# Side-chain changes in a minibinder for a MarR-family regulator

The starting design was a 63-residue helical minibinder set against a MarR-family DNA-binding transcriptional regulator from Eubacteriales.

Target sequence: MNYNKEMNKTNVEFGDMPPQAFLLGLLSAFDNRYQAAADEYLKEITWKQFFAIICINLCKEAPTINELSDVMGSSHQNVKQILLRLEKKGFIATFEDEKDKRKQRIYVTDAARNFLETNDNNGQQSQYVIGRIFEGIDEKSLMTTIQTIMKMERNLNEL

Starting binder: SPPRMKLSKENVEEAIEVAKENIEEGTLRSSVWAKMLLYMLKERAGDDDPELKKIIEELLEMV

Here is the predicted structure of the unmutated complex.
């Protein structure tokens, strides 16, 4: 692209959006709307609180706040607020790291495990909502989308 | 609850390669995403491909 001669003649107009930028905008808007929808069917916790529990459980060892923030892709401040609310519900607890007693490690409690089991058994609303969202999307499109977003995540991590 | 959607062998194989790439990267985040993907694949790979299920289980031991 000719830098100086093209500065006053932008190639970007309203309605002329590169596919990559369009996708990034769609992902941002979809995430906000889905969080609101999921908050409705989860009832007792938010989508982000549920996601935090999932991420903690997937870590090989109980994560620190820094590790969980990295996994979730959320700021320390946002993750601290999520954890505070989960702790109030008795769904997570902390303990001191063995090697650095200034670090707190986070684990999921039995109360959270029981809540997730009950939500799975009564998860007909979540299955209905998710089923409606993915209606008309075939296996190949879904799997390609998953793999594409995972590759985008890896590329982003290399910046 | 409704039956789980089964994935084609080709889609499972392609996703296994993505999981391997994430494991190779070796960060906590990439390992968490690989684990999520592998659990999904384990539950949805066809019953007639025990070798794919064995590969998935071996990869899960790594994360």
């Amino acid at each position: 692209m000719n830098y100086n001669k093209e500065m006053n003649k932008t190639n970007v107009e309203f309605g002329d959006m590169p596919p990559q930028a369009f996708l990034l905008g769609l992902l941002s808007a979809f995430d906000n709307r889905y969080q609101a929808a999921a908050d409705e069917y989860l009832k007792e916790i938010t989508w982000k609180q549920f996601f935090a529990i999932i991420c903690i459980n997937l870590c090989k060892e109980a994560p620190t706040i820094n590790e969980l923030s990295d996994v979730m892709g959320s700021s320390h401040q946002n993750v601290k607020q999520i954890l505070l609310r989960l702790e109030k519900k008795g769904f997570i607890a902390t303990f001191e790291d063995e090697k650095d007693k200034r670090k707190q490690r986070i684990y999921v409690t039995d109360a959270a495990r029981n809540f997730l089991e009950t939500n799975d058994n009564n998860g007909q609303q979540s299955q209905y909502v998710i089923g409606r969202i993915f209606e008309g999307i075939d296996e190949k499109s879904l799997m390609t989308t998953i793999q594409t977003i995972m590759k985008m995540e890896r590329n982003l991590n290399e910046l | 609850s409704p039956p789980r959607m089964k994935l084609s062998k080709e889609n499972v194989e392609e996703a296994i390669e993505v999981a391997k790439e994430n494991i190779e990267e070796g960060t906590l985040r990439s390992s968490v995403w690989a684990k999520m993907l592998l659990y999904m694949l384990k539950e949805r790979a066809g019953d007639d491909d025990p070798e794919l299920k064995k590969i998935i289980e071996e990869l899960l031991e790594m994360v």

The structures and effects described here came from computation and remain unverified predictions.

The binder's opening loop and first helix lay along one target helix. Binder Ser8 and Asn11 hydrogen-bonded to the target's Glu139, Val18 rested on its Gln147 and Met150, and Glu21 formed a salt bridge with its Arg154. The second helix brought Leu28, Val32, Trp33 and Met36 against a largely nonpolar patch formed by the target's Phe51, Leu58, Cys59 and Val71. Each mutant was made from, and compared with, the best sequence so far, called the working design.

## 1. Ser8→Pro/Lys35→Gln

This mutant was predicted to bind far worse than the starting design. In the second helix, Gln35 preserved the lysine's contacts with target Leu58. In the loop, Pro8 merely touched target Glu139, which serine had hydrogen-bonded through both backbone and side chain, and binder Asn11 also lost its bond to that glutamate. Proline has neither a backbone NH nor a hydroxyl, making it the likelier cause, although the mutations were not separated. Both were discarded.

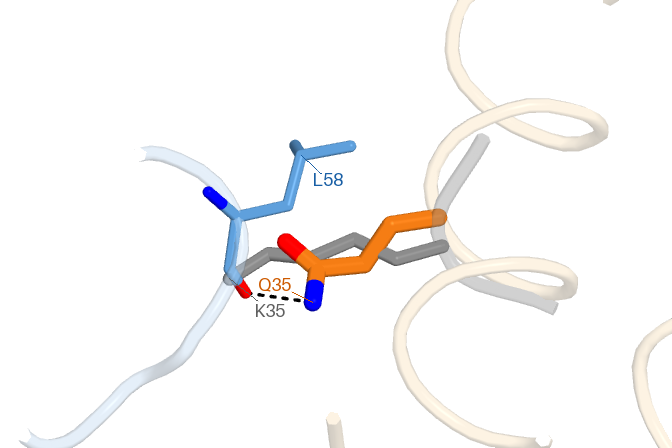
Lys35→Gln beside target Leu58, with the old side chain in gray, the new one in orange and target residues in blue, as in all the close-ups. Each close-up shows one of several predicted models, with close polar atoms joined by dashes; the discussion ignores those that don't recur across predictions.

## 2. Leu28→Phe/Glu61→Tyr

The pair was predicted to bind worse and was dropped. Phe28, early in the second helix, met the same target residues as leucine: Cys59, Glu67 and Val71. Tyr61, in the third helix, only grazed target Lys60, as glutamate had. Binder Val32 lost contact with target Cys59, so the ring at 28 may have disturbed neighboring packing.

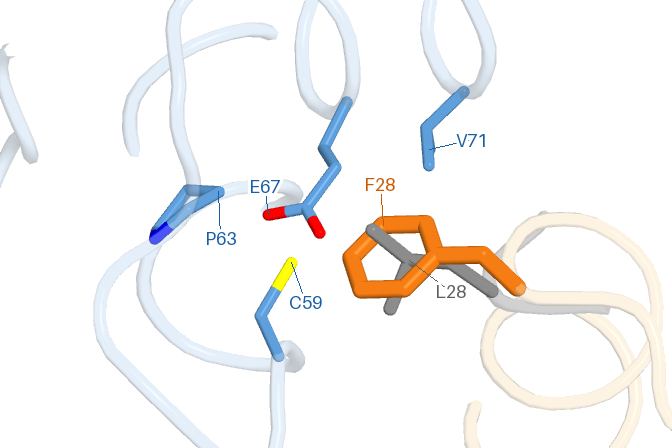
Leu28→Phe with target Cys59, Pro63, Glu67 and Val71.

## 3. Leu41→Ile/Val63→Ile

Despite their conservative chemistry, these mutations gave a design predicted to bind worse, and neither was kept. Position 41, in the second helix, lost its faint contact with target Met143, while terminal position 63 still just brushed target Lys60. These small differences did not explain the result, though β-branched isoleucine generally suits a helix less well than leucine.

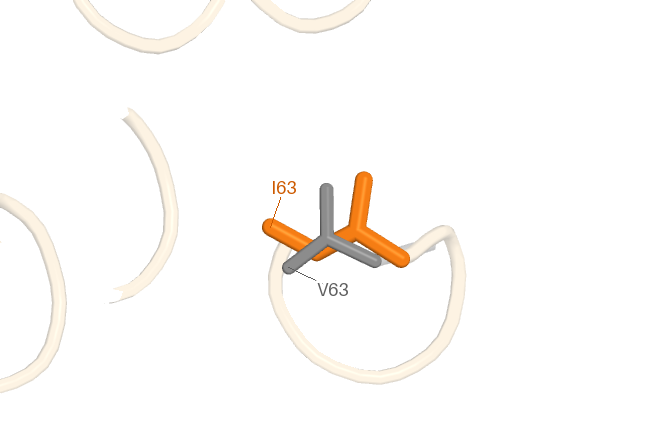
Val63→Ile, with no target residue near enough to be drawn.

## 4. Glu25→Ala

Predicted binding was essentially unchanged, and the working design retained glutamate. Alanine, late in the first helix, still touched target Arg154 but could not hydrogen-bond to target Asn157. That bond apparently contributed little, as is common when water competes for the same polar groups.

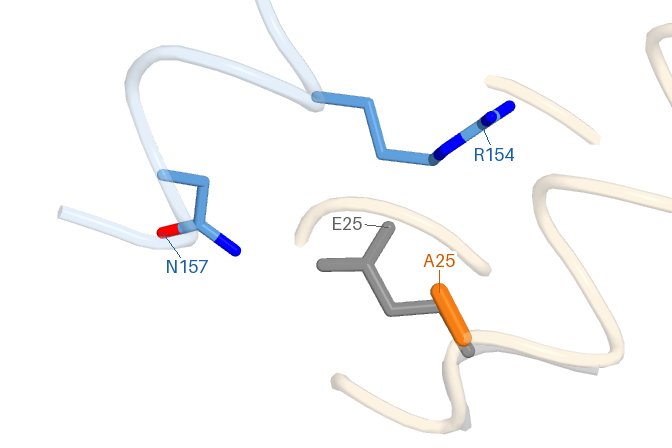
Glu25→Ala with target Arg154 and Asn157.

## 5. Glu25→Trp/Val32→Phe

This double mutant was predicted to bind worse and was set aside. Trp25 lay against the target's Arg154 and Glu158 without bonding to Asn157. Phe32, in the second helix, kept target Leu58 and Val71 but exchanged Cys59 for Cys55. Meanwhile, binder Leu28 lost contact with target Cys59, and Arg29 with target Val71. Either large ring could have pushed its neighbors out of place.

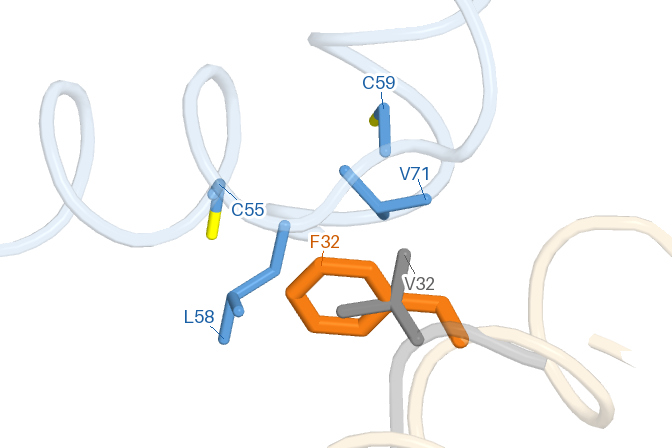
Val32→Phe with target Cys55, Leu58, Cys59 and Val71.

## 6. Ser8→Arg

The mutant was predicted to bind about as well as the working design, so serine stayed. Arginine gave up the side-chain hydrogen bond to target Glu139 but preserved the backbone one, and it formed no salt bridge. Set beside the proline mutant, this suggested that the loop's backbone mattered more here than its side chain.

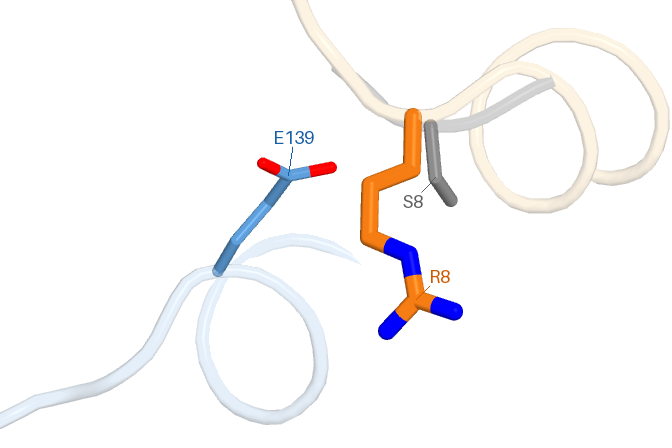
Ser8→Arg beside target Glu139.

## 7. Ala34→Ile

With this mutation alone, the design was predicted to bind far worse, and alanine was retained. Ala34, in the second helix, had only skimmed target Met150. Isoleucine made no lasting target contact, and binder Glu21 stopped packing against target Arg154. The contacts hardly accounted for so large an effect. Possibly the branched side chain crowded the binder's own helices.

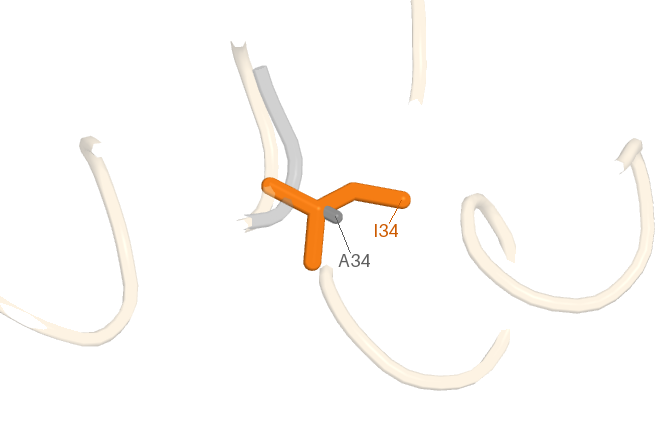
Ala34→Ile, with no target residue within drawing range.

## 8. Asn11→His/Asn22→Tyr

This mutant was predicted to bind better and became the working design. Both mutations lay in the first helix. His11 kept asparagine's hydrogen bond to target Glu139 and its contact with Met143, while adding packing against Glu139 and Lys140. Asn22 had scarcely reached the target's Met150 and Arg154, whereas tyrosine packed against both and hydrogen-bonded to Glu153 and the Met150 backbone.

Elsewhere, binder Trp33 gained a hydrogen bond to the backbone of target Val71, although Arg29 lost its salt bridge with target Asp70. Each new ring combined packing surface with a polar group, which probably suited this mixture of methionines and charged residues, but their shares of the gain were unresolved.

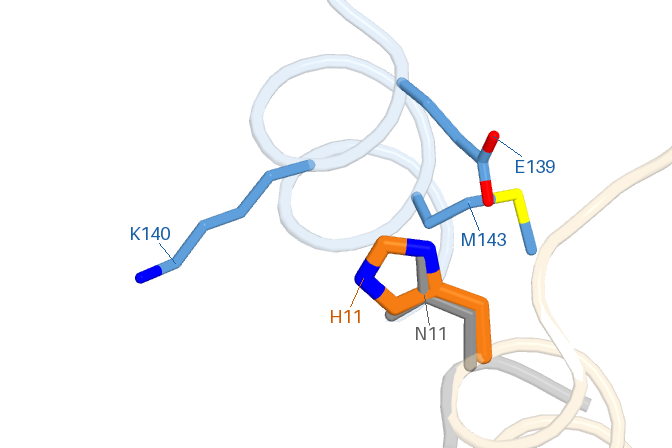
Asn11→His with target Glu139, Lys140 and Met143.

## 9. His11→Phe/Glu14→Tyr

Against the new working design, this pair was predicted to bind far worse and was not retained. Phe11 lay on the target's Met143 and Ile146, with no means of hydrogen-bonding to Glu139. Tyr14, a helical turn away, made fuller contact with target Gln147 than glutamate had. Binder Leu7 lost its packing on target Glu139, and Ser8 its hydrogen bonds. The added aromatic surface apparently could not compensate for releasing that glutamate.

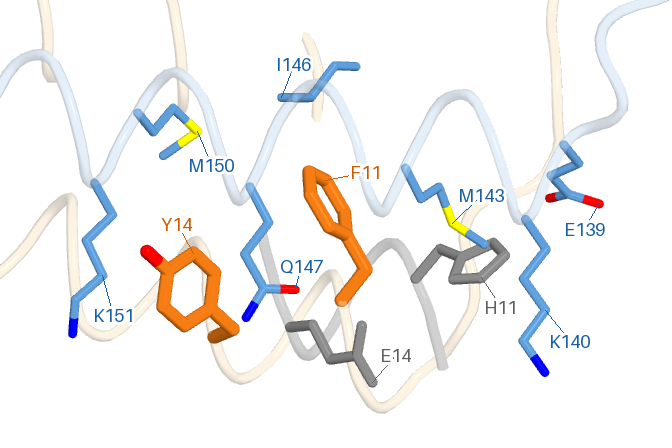
His11→Phe/Glu14→Tyr with target residues including Glu139, Met143, Ile146 and Gln147.

## 10. His11→Glu

Glutamate was predicted to bind worse than histidine, which remained in place. It hydrogen-bonded to the backbone of target Lys140 but lost contact with Met143 and put a negative charge beside Glu139. Binder Ser8 also lost its side-chain bond to that residue. Replacing a hydrogen-bond donor with a repelling carboxylate was a plausible cause.

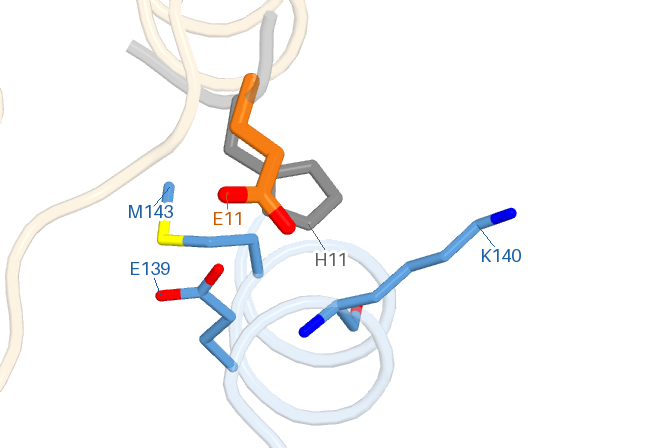
His11→Glu with target Glu139, Lys140 and Met143.

## 11. Arg29→Tyr/Val32→Ile

These second-helix mutations were predicted to make binding far worse and were discarded. Arg29 had formed a salt bridge with target Glu153 and a hydrogen bond with Asn157. Tyrosine still touched the target's Asp70 and Val71 and hydrogen-bonded to Glu153, but it lost the charge pairing and Asn157. Binder Tyr22 also lost its bond to target Glu153. Ile32 kept valine's partners, so removing a positive charge between acidic residues seemed the likelier, though unproven, cause.

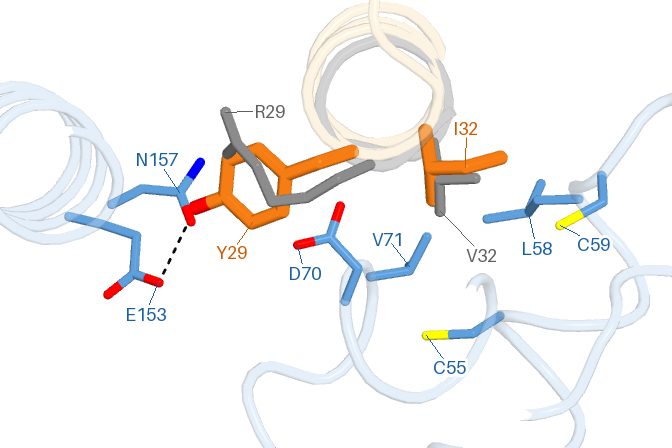
Arg29→Tyr/Val32→Ile with target residues including Leu58, Asp70, Val71, Glu153 and Asn157.

## 12. Ala15→Leu

The prediction showed no appreciable change in binding, and alanine stayed. Leucine, in the first helix, packed against target Gln147, whereas alanine had only brushed Gln147 and Met143. There was evidently room for it, but a nonpolar group may gain little from touching a polar amide.

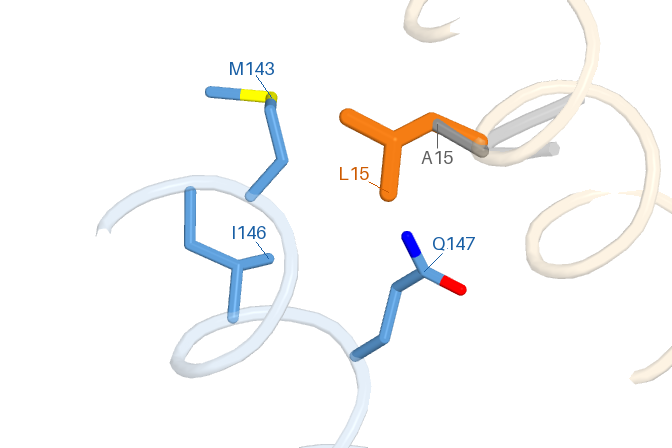
Ala15→Leu with target Met143, Ile146 and Gln147.

## 13. Leu28→Tyr

This mutant was predicted to bind worse, so leucine was kept. Tyrosine retained the target's Cys59 and Glu67 but left Val71 and reached toward its Glu61 and Pro63. Farther away, binder Val18 lost its packing on target Met150, and Tyr22 its bond to that residue's backbone. Together with the earlier phenylalanine mutant, this suggested that a rigid ring at 28 unsettled the fit.

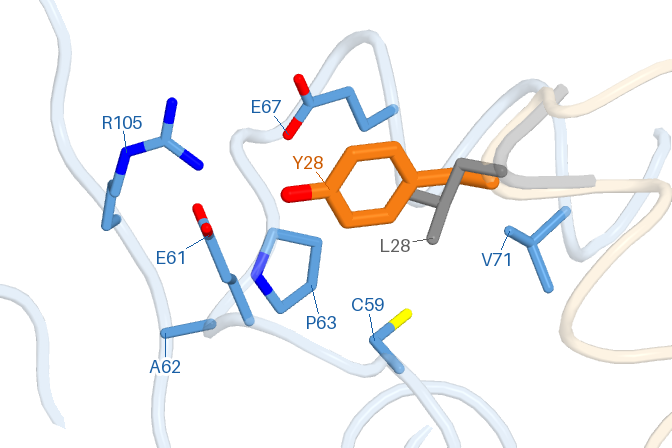
Leu28→Tyr with target residues including Cys59, Glu61, Pro63, Glu67 and Val71.

## 14. Ser8→Glu/Glu14→Lys

Binding was predicted to stay about the same, and the working design was left unchanged. Glu8 brought a like charge near target Glu139 but preserved the backbone hydrogen bond. Lys14, like the glutamate before it, barely reached target Gln147. Unless the mutations offset each other, the result again pointed to the backbone as the important part of residue 8.

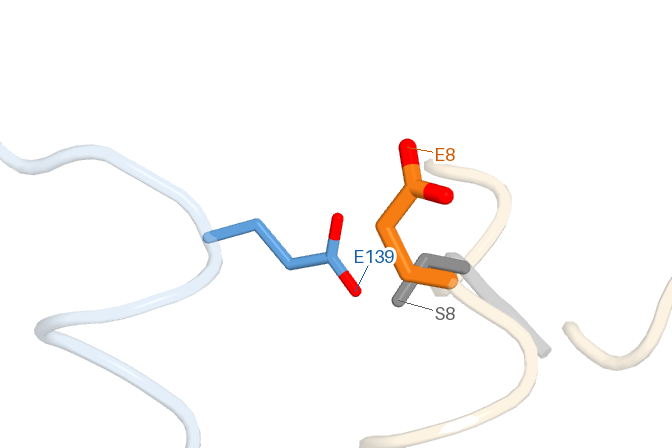
Ser8→Glu beside target Glu139.

## 15. Tyr22→Lys

The lysine mutant was predicted to bind worse and was not carried forward. Lys22 formed a salt bridge with target Glu153 and still touched Met150, but it lost the packing on Arg154 and the bond to the Met150 backbone. Binder Trp33 also lost its bond to target Val71. Even a restored salt bridge between binder Arg29 and target Asp70 did not compensate, suggesting that tyrosine's ring and hydroxyl were worth more than a complementary charge.

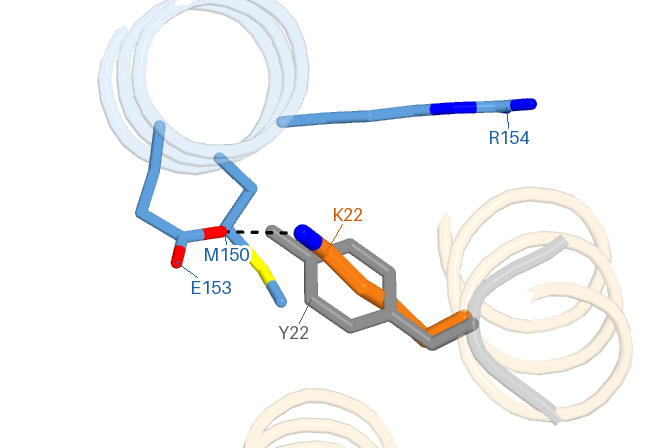
Tyr22→Lys with target Met150, Glu153 and Arg154.

## 16. Ser30→Phe

This mutant was predicted to bind better and became the working design. Ser30, in the second helix, had made no consistent target contact, whereas phenylalanine packed against the target's Glu153, Arg154 and Asn157. Binder Arg29 regained its salt bridge with target Asp70, while Tyr22 lost its bond to target Glu153. The ring probably helped by covering unused surface, since even charged side chains offer methylene groups to pack against.

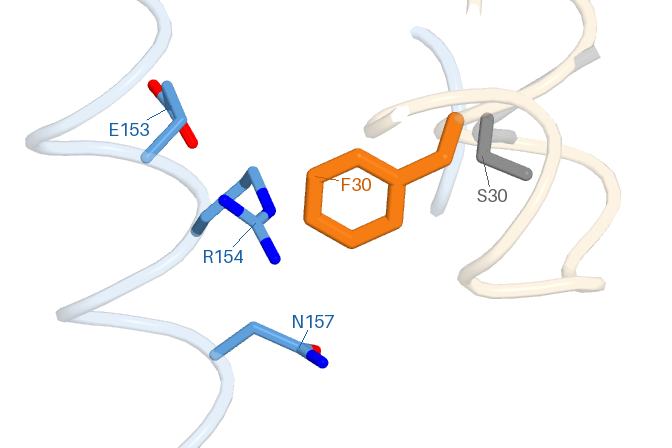
Ser30→Phe with target Glu153, Arg154 and Asn157.

## The final design and what the predictions favored

The best design carried Asn11→His/Asn22→Tyr/Ser30→Phe. It was predicted to bind better than the starting design, and its interface was modelled with confidence.

Final binder: SPPRMKLSKEHVEEAIEVAKEYIEEGTLRFSVWAKMLLYMLKERAGDDDPELKKIIEELLEMV

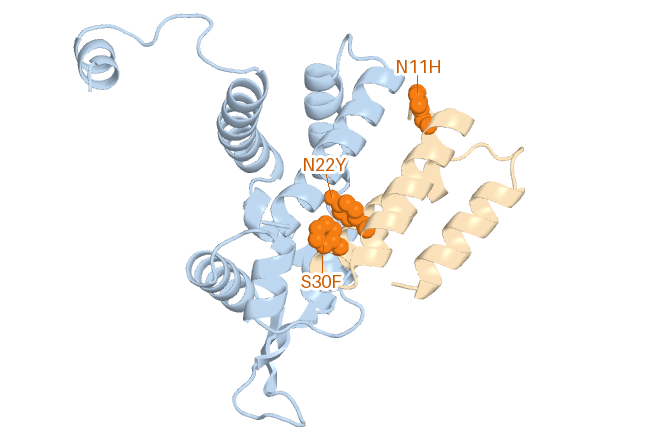
The final complex, with the target in pale blue, the binder in pale orange and side chains that differ from the start as orange spheres.

Around target Glu139, the predictions favored a backbone NH at binder position 8 and a hydrogen-bonding ring, histidine, at 11. Near the target's Met150, Glu153 and Arg154, they favored tyrosine at 22 and phenylalanine at 30, with arginine at 29 bridging target Asp70 and Glu153. The nonpolar patch around target Leu58, Cys59 and Val71 appeared to suit leucine at 28 and valine at 32, although 32 was only varied alongside other mutations. Binder Leu7, Val18, Glu21, Trp33, Met36, Leu37 and Tyr39 also lined the interface but were never varied.

The predictions argued against glutamate at 11, lysine at 22, tyrosine at 28 and especially isoleucine at 34, where small alanine was preferred. Proline at 8, phenylalanine at 11 and loss of the charge at 29 were also suspect, on evidence from double mutants. Overall, the modelled target favored rings that reached unused surface while leaving the polar contacts around Glu139 and the existing nonpolar packing intact.